Side-chain replacements in a nanobody against a DUF493 protein

The target is a DUF493 domain-containing protein from Bacteroidota.

Target sequence: MEDLEALLGRLREKLSEQSWPDVYFFKFIVPTDNEKIGMIYAMFDDSADIQMHESKSNKYTSVSIKTVMIDVESILDIYRKASKIEGIISL

Starting nanobody, numbered sequentially along the chain: QVQLVESGGGLVQPGGRLRLSCAASGFTSSNIMVQWYRQSPGTERELVAAIFLSDGVTDYGDSVKGRFTISRDNAKTTVYLEMNSLKPEDTATYYCSALYLLVEYWGRGTQVTVSS

All structures and binding changes here are computed predictions, not experimental observations.

1. What does Phe27→Asp + Val57→Ile do to the starting nanobody, the first template? The pair is predicted to be strongly deleterious, leaving no reliable binding pose. Val57 in CDR2 rests against target Lys59, while Phe27 in CDR1 has no stable target contact. Phe27 may instead support its own loop, a role poorly suited to charged aspartate.

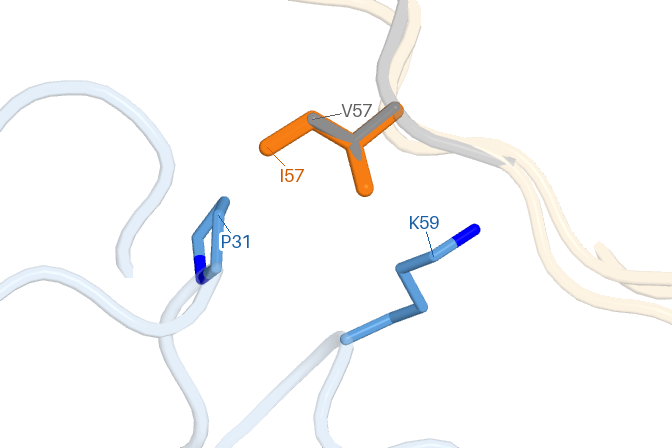
Val57→Ile overlaid on the template's pose, with the old side chain gray, the new one orange, and target Pro31 and Lys59 blue. The close-ups each come from a single predicted structure, whose polar contacts are dashed; the text goes by what most predictions agree on, which may be fewer bonds.

2. How does Asn31→His + Asp59→Asn fare? This round is also predicted to be strongly deleterious, with no dependable pose. In the template, Asn31 in CDR1 hydrogen-bonds to the target backbone at Ser83, Ile85 and Gly87, and Asp59 in CDR2 to target Ser57. Histidine may not reproduce the amide's geometry, and the charge at 59 may matter too.

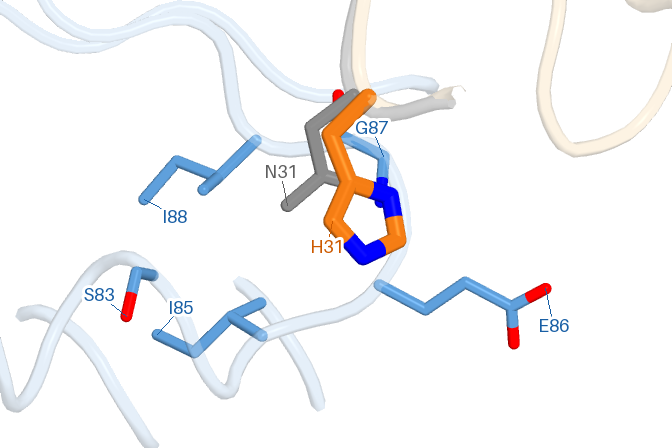
Asn31→His on the template's pose, with target Ser83, Ile85 and Gly87.

3. What follows from Val57→Arg + Tyr100→Leu? The effect is predicted to be deleterious. Arg57 adds hydrogen bonds to the target backbone at Thr32 and Lys59, but Leu100 in CDR3 gives up tyrosine's contacts with target Glu2 and Leu7. Neighbouring Leu99 also loses target Ile89 and Leu91, so looser CDR3 packing may outweigh the new bonds.

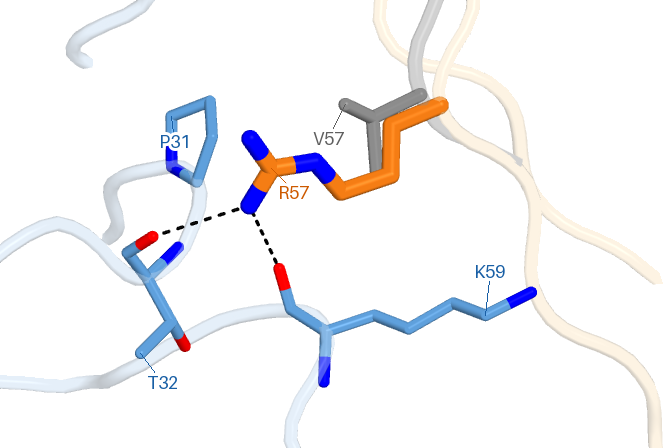
Val57→Arg with target Pro31, Thr32 and Lys59.

4. Does Phe52→Thr + Asp59→Ser help or hurt? It is predicted to be severely deleterious, and the nanobody cannot be placed confidently. The template's Phe52, in CDR2, covers target strand residues Ile29, Val30, Pro31 and Tyr60, plus loop residue Ile89. Threonine is probably too small for this hydrophobic patch, though Ser59 may share the blame.

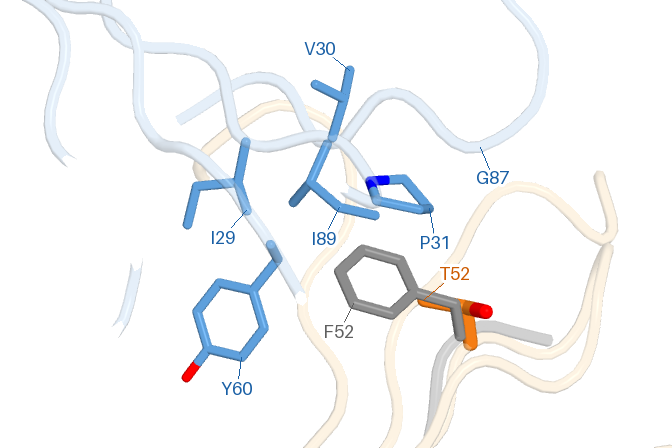
Phe52→Thr on the template's pose, with target Ile29, Pro31, Tyr60 and Ile89.

5. What about Ser54→Lys + Leu102→His? These replacements are predicted to be strongly deleterious, and the pose becomes uncertain. Ser54 only grazes the target, whereas Leu102 in CDR3 nestles among target Leu11, Tyr79, Ser90 and Leu91 and shares a backbone hydrogen bond with Ser90. A polar ring in that largely nonpolar site is the likelier problem.

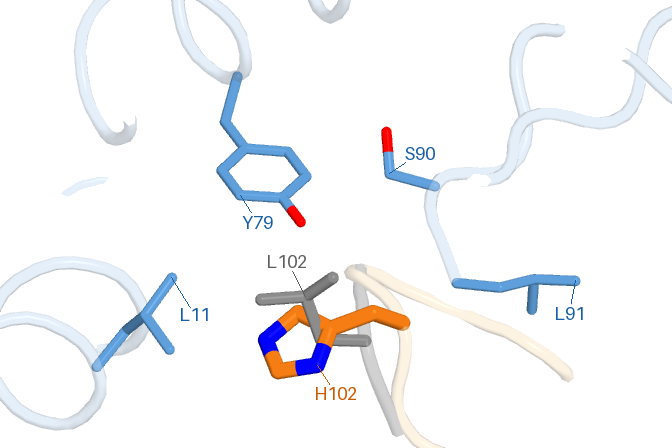
Leu102→His on the template's pose, with target Leu11, Tyr79, Ser90 and Leu91.

6. How does the template take Asp59→Tyr + Tyr100→Leu? The combination is predicted to be highly deleterious. No trustworthy pose shows why, but bulky tyrosine may not fit where Asp59 meets target Ser57 and Tyr60, and position 100 again loses the ring that lies against target Leu7.

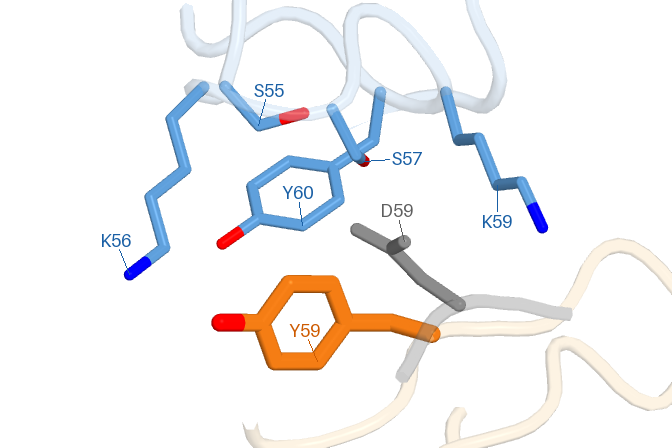
Asp59→Tyr with target Ser57, Lys59 and Tyr60.

7. What is the effect of Leu99→Gly + Tyr100→Asn? It is predicted to be strongly deleterious, with no convincing complex. The original CDR3 side chains cover target Ile89, Leu91 and Leu7. Glycine has no side chain and asparagine is small and polar, so hydrophobic packing is probably lost.

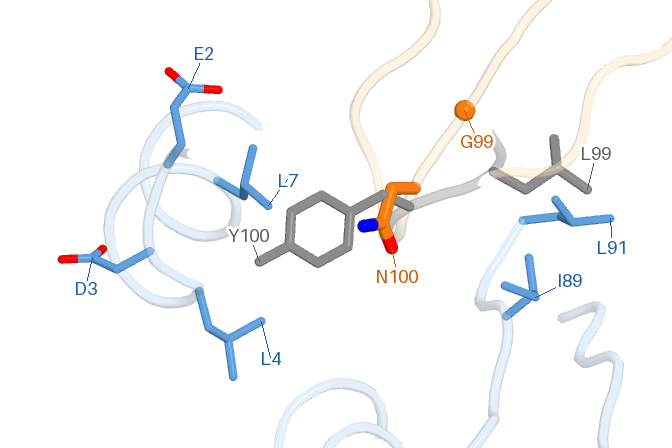
Leu99→Gly + Tyr100→Asn with target Glu2, Leu7, Ile89 and Leu91.

8. Where does Gly26→Ser + Phe52→Gln lead? The round is predicted to be severely deleterious, leaving the pose unresolved. In the template, Gly26 in CDR1 shares a backbone hydrogen bond with target Glu2. Serine could restrict that backbone, while glutamine probably matches the hydrophobic patch beneath Phe52 poorly.

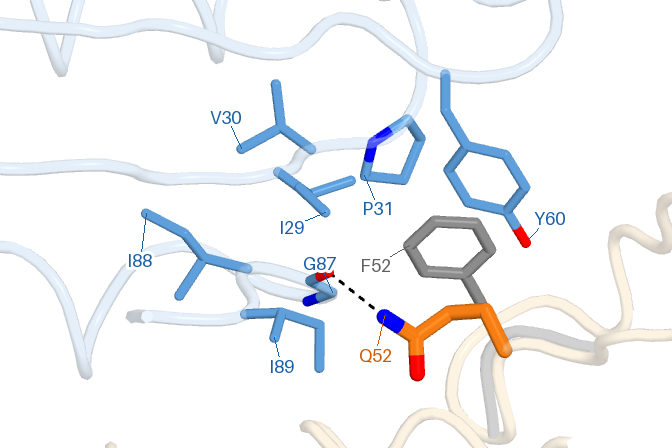
Phe52→Gln with target Ile29, Pro31, Tyr60 and Ile89.

9. How does Tyr100→Phe + Leu101→Phe fare? This pair is predicted to be beneficial and becomes the template. Phe100 retains target Leu7 but drops the hydrogen bond to target Glu2. Phe101 keeps leucine's contacts with target helix residues Leu4 and Leu7 and also reaches target Leu8, Tyr79 and Ser90. Broader packing plausibly explains the gain, though neither replacement is tested alone.

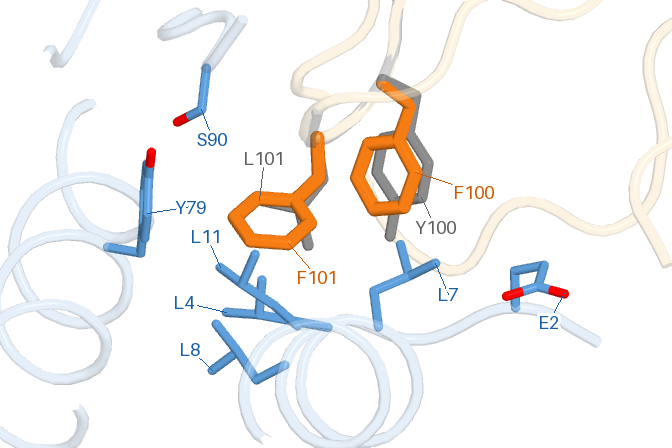
Tyr100→Phe + Leu101→Phe with target Leu4, Leu7, Leu8, Tyr79 and Ser90.

10. What does Thr28→Ser + Met33→Phe do in CDR1? It is predicted to be deleterious. Thr28 lies against target Met1 and Asp3 and hydrogen-bonds to the backbone of target Glu2, while serine merely brushes this segment. Phe33 keeps target Ile89 and adds Tyr60, and CDR2 gains polar contacts, but these apparently fail to compensate.

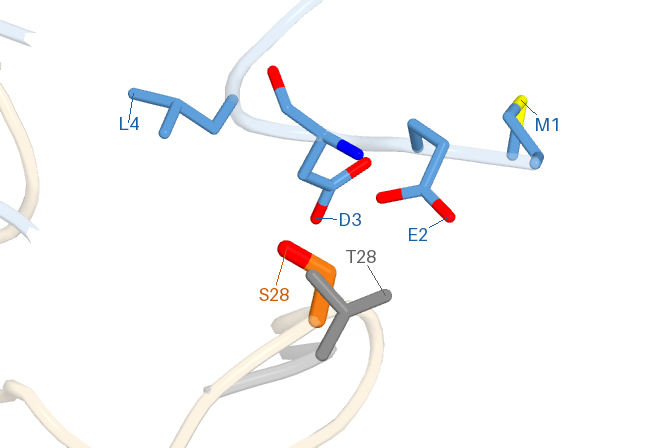
Thr28→Ser with target Met1, Glu2, Asp3 and Leu4.

11. Does Thr58→Ala + Val103→Asn help or hurt? The round is predicted to be beneficial, and both replacements enter the template. Position 58 skims target Lys59 before and after, and Asn103 loses valine's faint contact with target Leu7. Elsewhere, binder Thr28 and Asp59 gain packing against target Glu2 and Lys59 respectively, while binder Gly26 loses its backbone bond. These shifts do not clearly explain the gain.

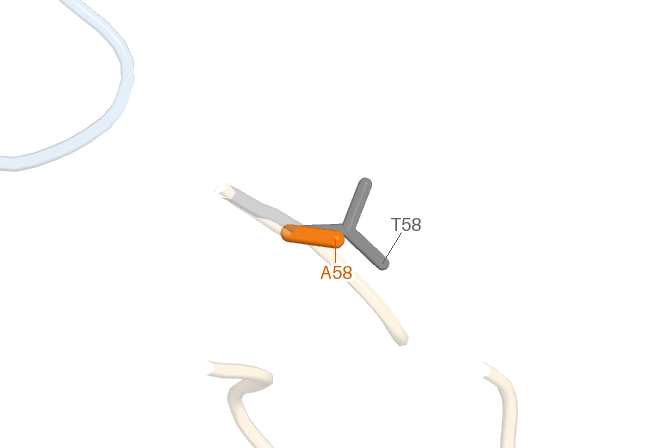
Thr58→Ala, with no target residue close enough to draw.

12. What follows from Phe52→Gln + Leu99→Arg? The result is predicted to be strongly deleterious. Gln52 hydrogen-bonds with target Tyr60 and Gly87 but abandons the ring's broad packing, and CDR1 loses contacts too. Arg99 still touches target Leu91, which suggests that position 52 bears more of the cost.

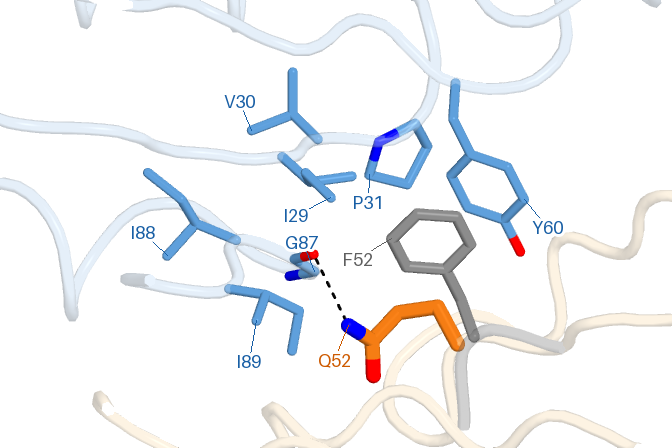
Phe52→Gln with target Ile29, Pro31, Tyr60 and Gly87.

13. What about Phe52→Asn + Val57→Ile? Together they are predicted to be deleterious. Of the target patch beneath the ring, Asn52 keeps only Tyr60, adding a hydrogen bond to the backbone of target Gly87. Ile57 trades target Lys59 for Tyr60. Binder Asn31 loses its bonds to the target backbone, so the disturbance seems to spread into CDR1.

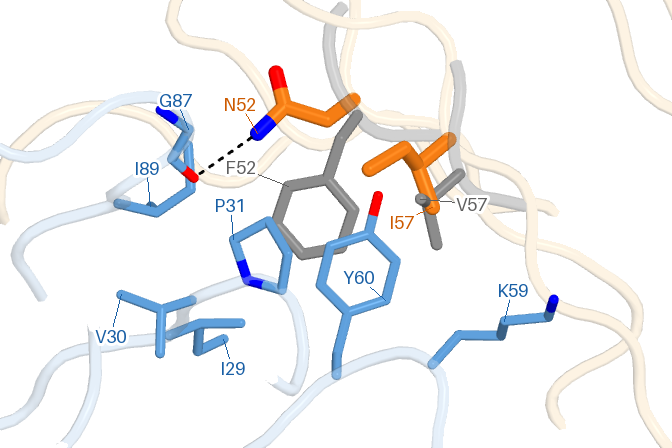
Phe52→Asn + Val57→Ile with target Pro31, Lys59, Tyr60 and Gly87.

14. How does the template take Val57→Thr + Glu104→Gln? The pair is predicted to be beneficial and is carried forward. Threonine, shaped much like valine, sits against the same target Pro31 and Lys59. Position 104 in CDR3 loses a negative charge but has no lasting target contact in either form. The contacts leave this gain unexplained.

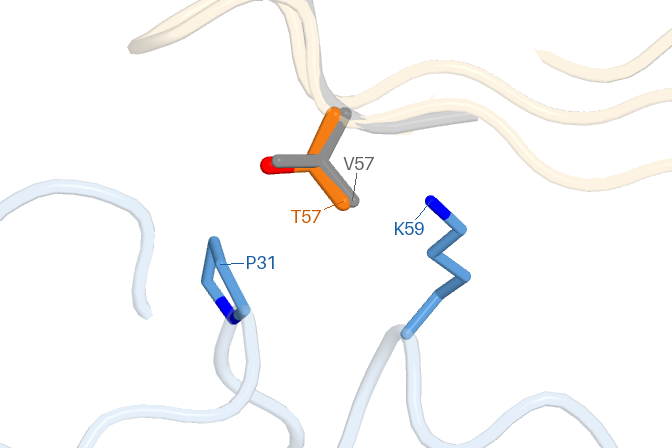
Val57→Thr with target Pro31 and Lys59.

15. What is the effect of Asp55→Ser + Asp59→Leu? It is predicted to be highly deleterious. Ser55 retains little of aspartate's contact with target Pro31. Leu59 preserves the packing but cannot hydrogen-bond to target Ser57, and framework Asp62 loses its salt bridge to target Lys56. Removing negative charge near this lysine-bearing loop may be costly.

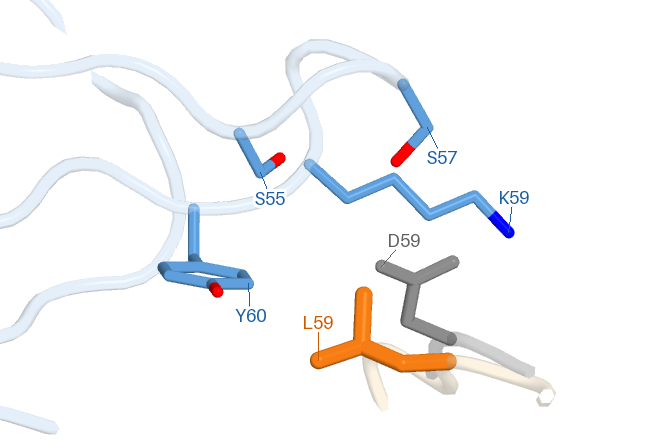
Asp59→Leu with target Ser55, Ser57, Lys59 and Tyr60.

16. Where does Met33→Phe + Phe101→Gly lead? This round is predicted to be severely deleterious. Phe33 adds target Ile29, but Gly101 only grazes target Leu7, giving up the ring's packing on the helices. Binder Asn31 also loses its hydrogen bonds. The emptied site at 101 is a likely cause, although Phe33 may contribute.

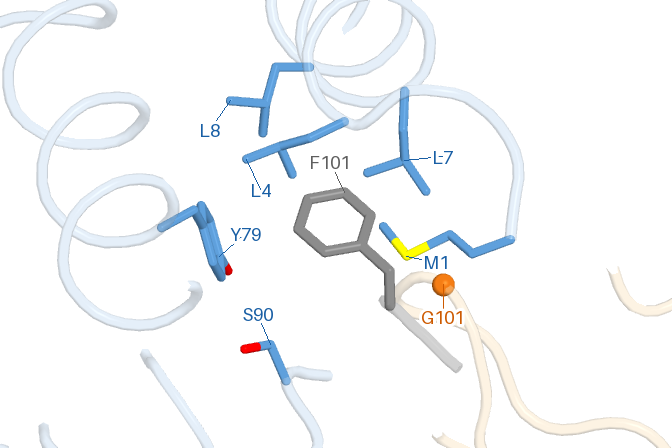
Phe101→Gly with target Leu4, Leu7, Leu8, Tyr79 and Ser90.

17. What does Asp55→Phe + Thr57→Gln do in CDR2? The change is predicted to be strongly deleterious. Phe55 extends from target Pro31 to Lys36 and Glu86, while Gln57 leaves Pro31 and hydrogen-bonds to the backbone of target Lys59. Binder Phe52 loses target Ile89, and binder Asn31 loses target Ser83 and Ile88. The larger side chains may push these anchors out of place.

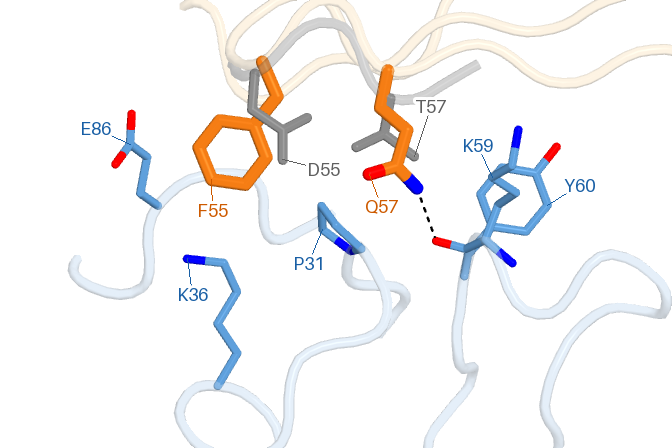
Asp55→Phe + Thr57→Gln with target Pro31, Lys36, Lys59 and Glu86.

18. How does Asp59→Gln + Phe101→Glu fare? It is predicted to be strongly deleterious, and no reliable pose emerges. Glutamate would put a charge among target Leu4, Leu7 and Leu8, probably at a high cost in lost hydration. The longer Gln59 may also miss aspartate's hydrogen bond to target Ser57.

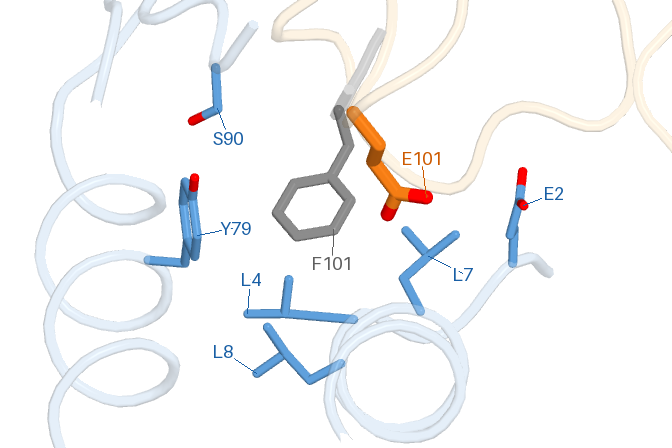
Phe101→Glu on the template's pose, with target Leu4, Leu7, Leu8 and Tyr79.

The best design is the template from round 14, predicted to bind far better than the start. It carries Val57→Thr + Thr58→Ala + Tyr100→Phe + Leu101→Phe + Val103→Asn + Glu104→Gln.

Final sequence: QVQLVESGGGLVQPGGRLRLSCAASGFTSSNIMVQWYRQSPGTERELVAAIFLSDGTADYGDSVKGRFTISRDNAKTTVYLEMNSLKPEDTATYYCSALFFLNQYWGRGTQVTVSS

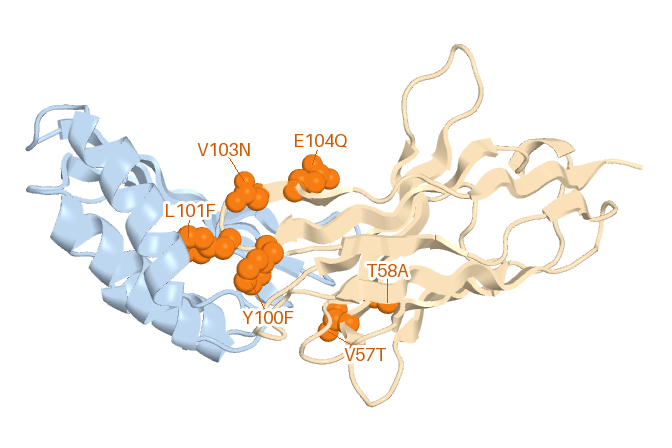
The final complex, with the target pale blue, the binder pale orange and side chains that differ from the start as orange spheres.

Because replacements come in pairs, preferences at single positions are inferences. The predictions favor a hydrophobic CDR3: Leu99 against target Leu91, Phe100 and Phe101 along the target's leucine-rich first helix, and Leu102 beside target Leu11 and Tyr79. They also favor aromatic Phe52 over the target's strands, with Met33 alongside.

Around this core, they favor compact polar side chains on the binder: Thr28 and Asn31 bonding to target backbone, Asp55 and Thr57 beside target Pro31, and Asp59 and Asp62 meeting target Ser57 and Lys56. They disfavor small, polar or charged residues at the hydrophobic anchors, bulky ones at 55 and 57, and replacing Asp59. New hydrogen bonds do not appear to repay lost packing at the core.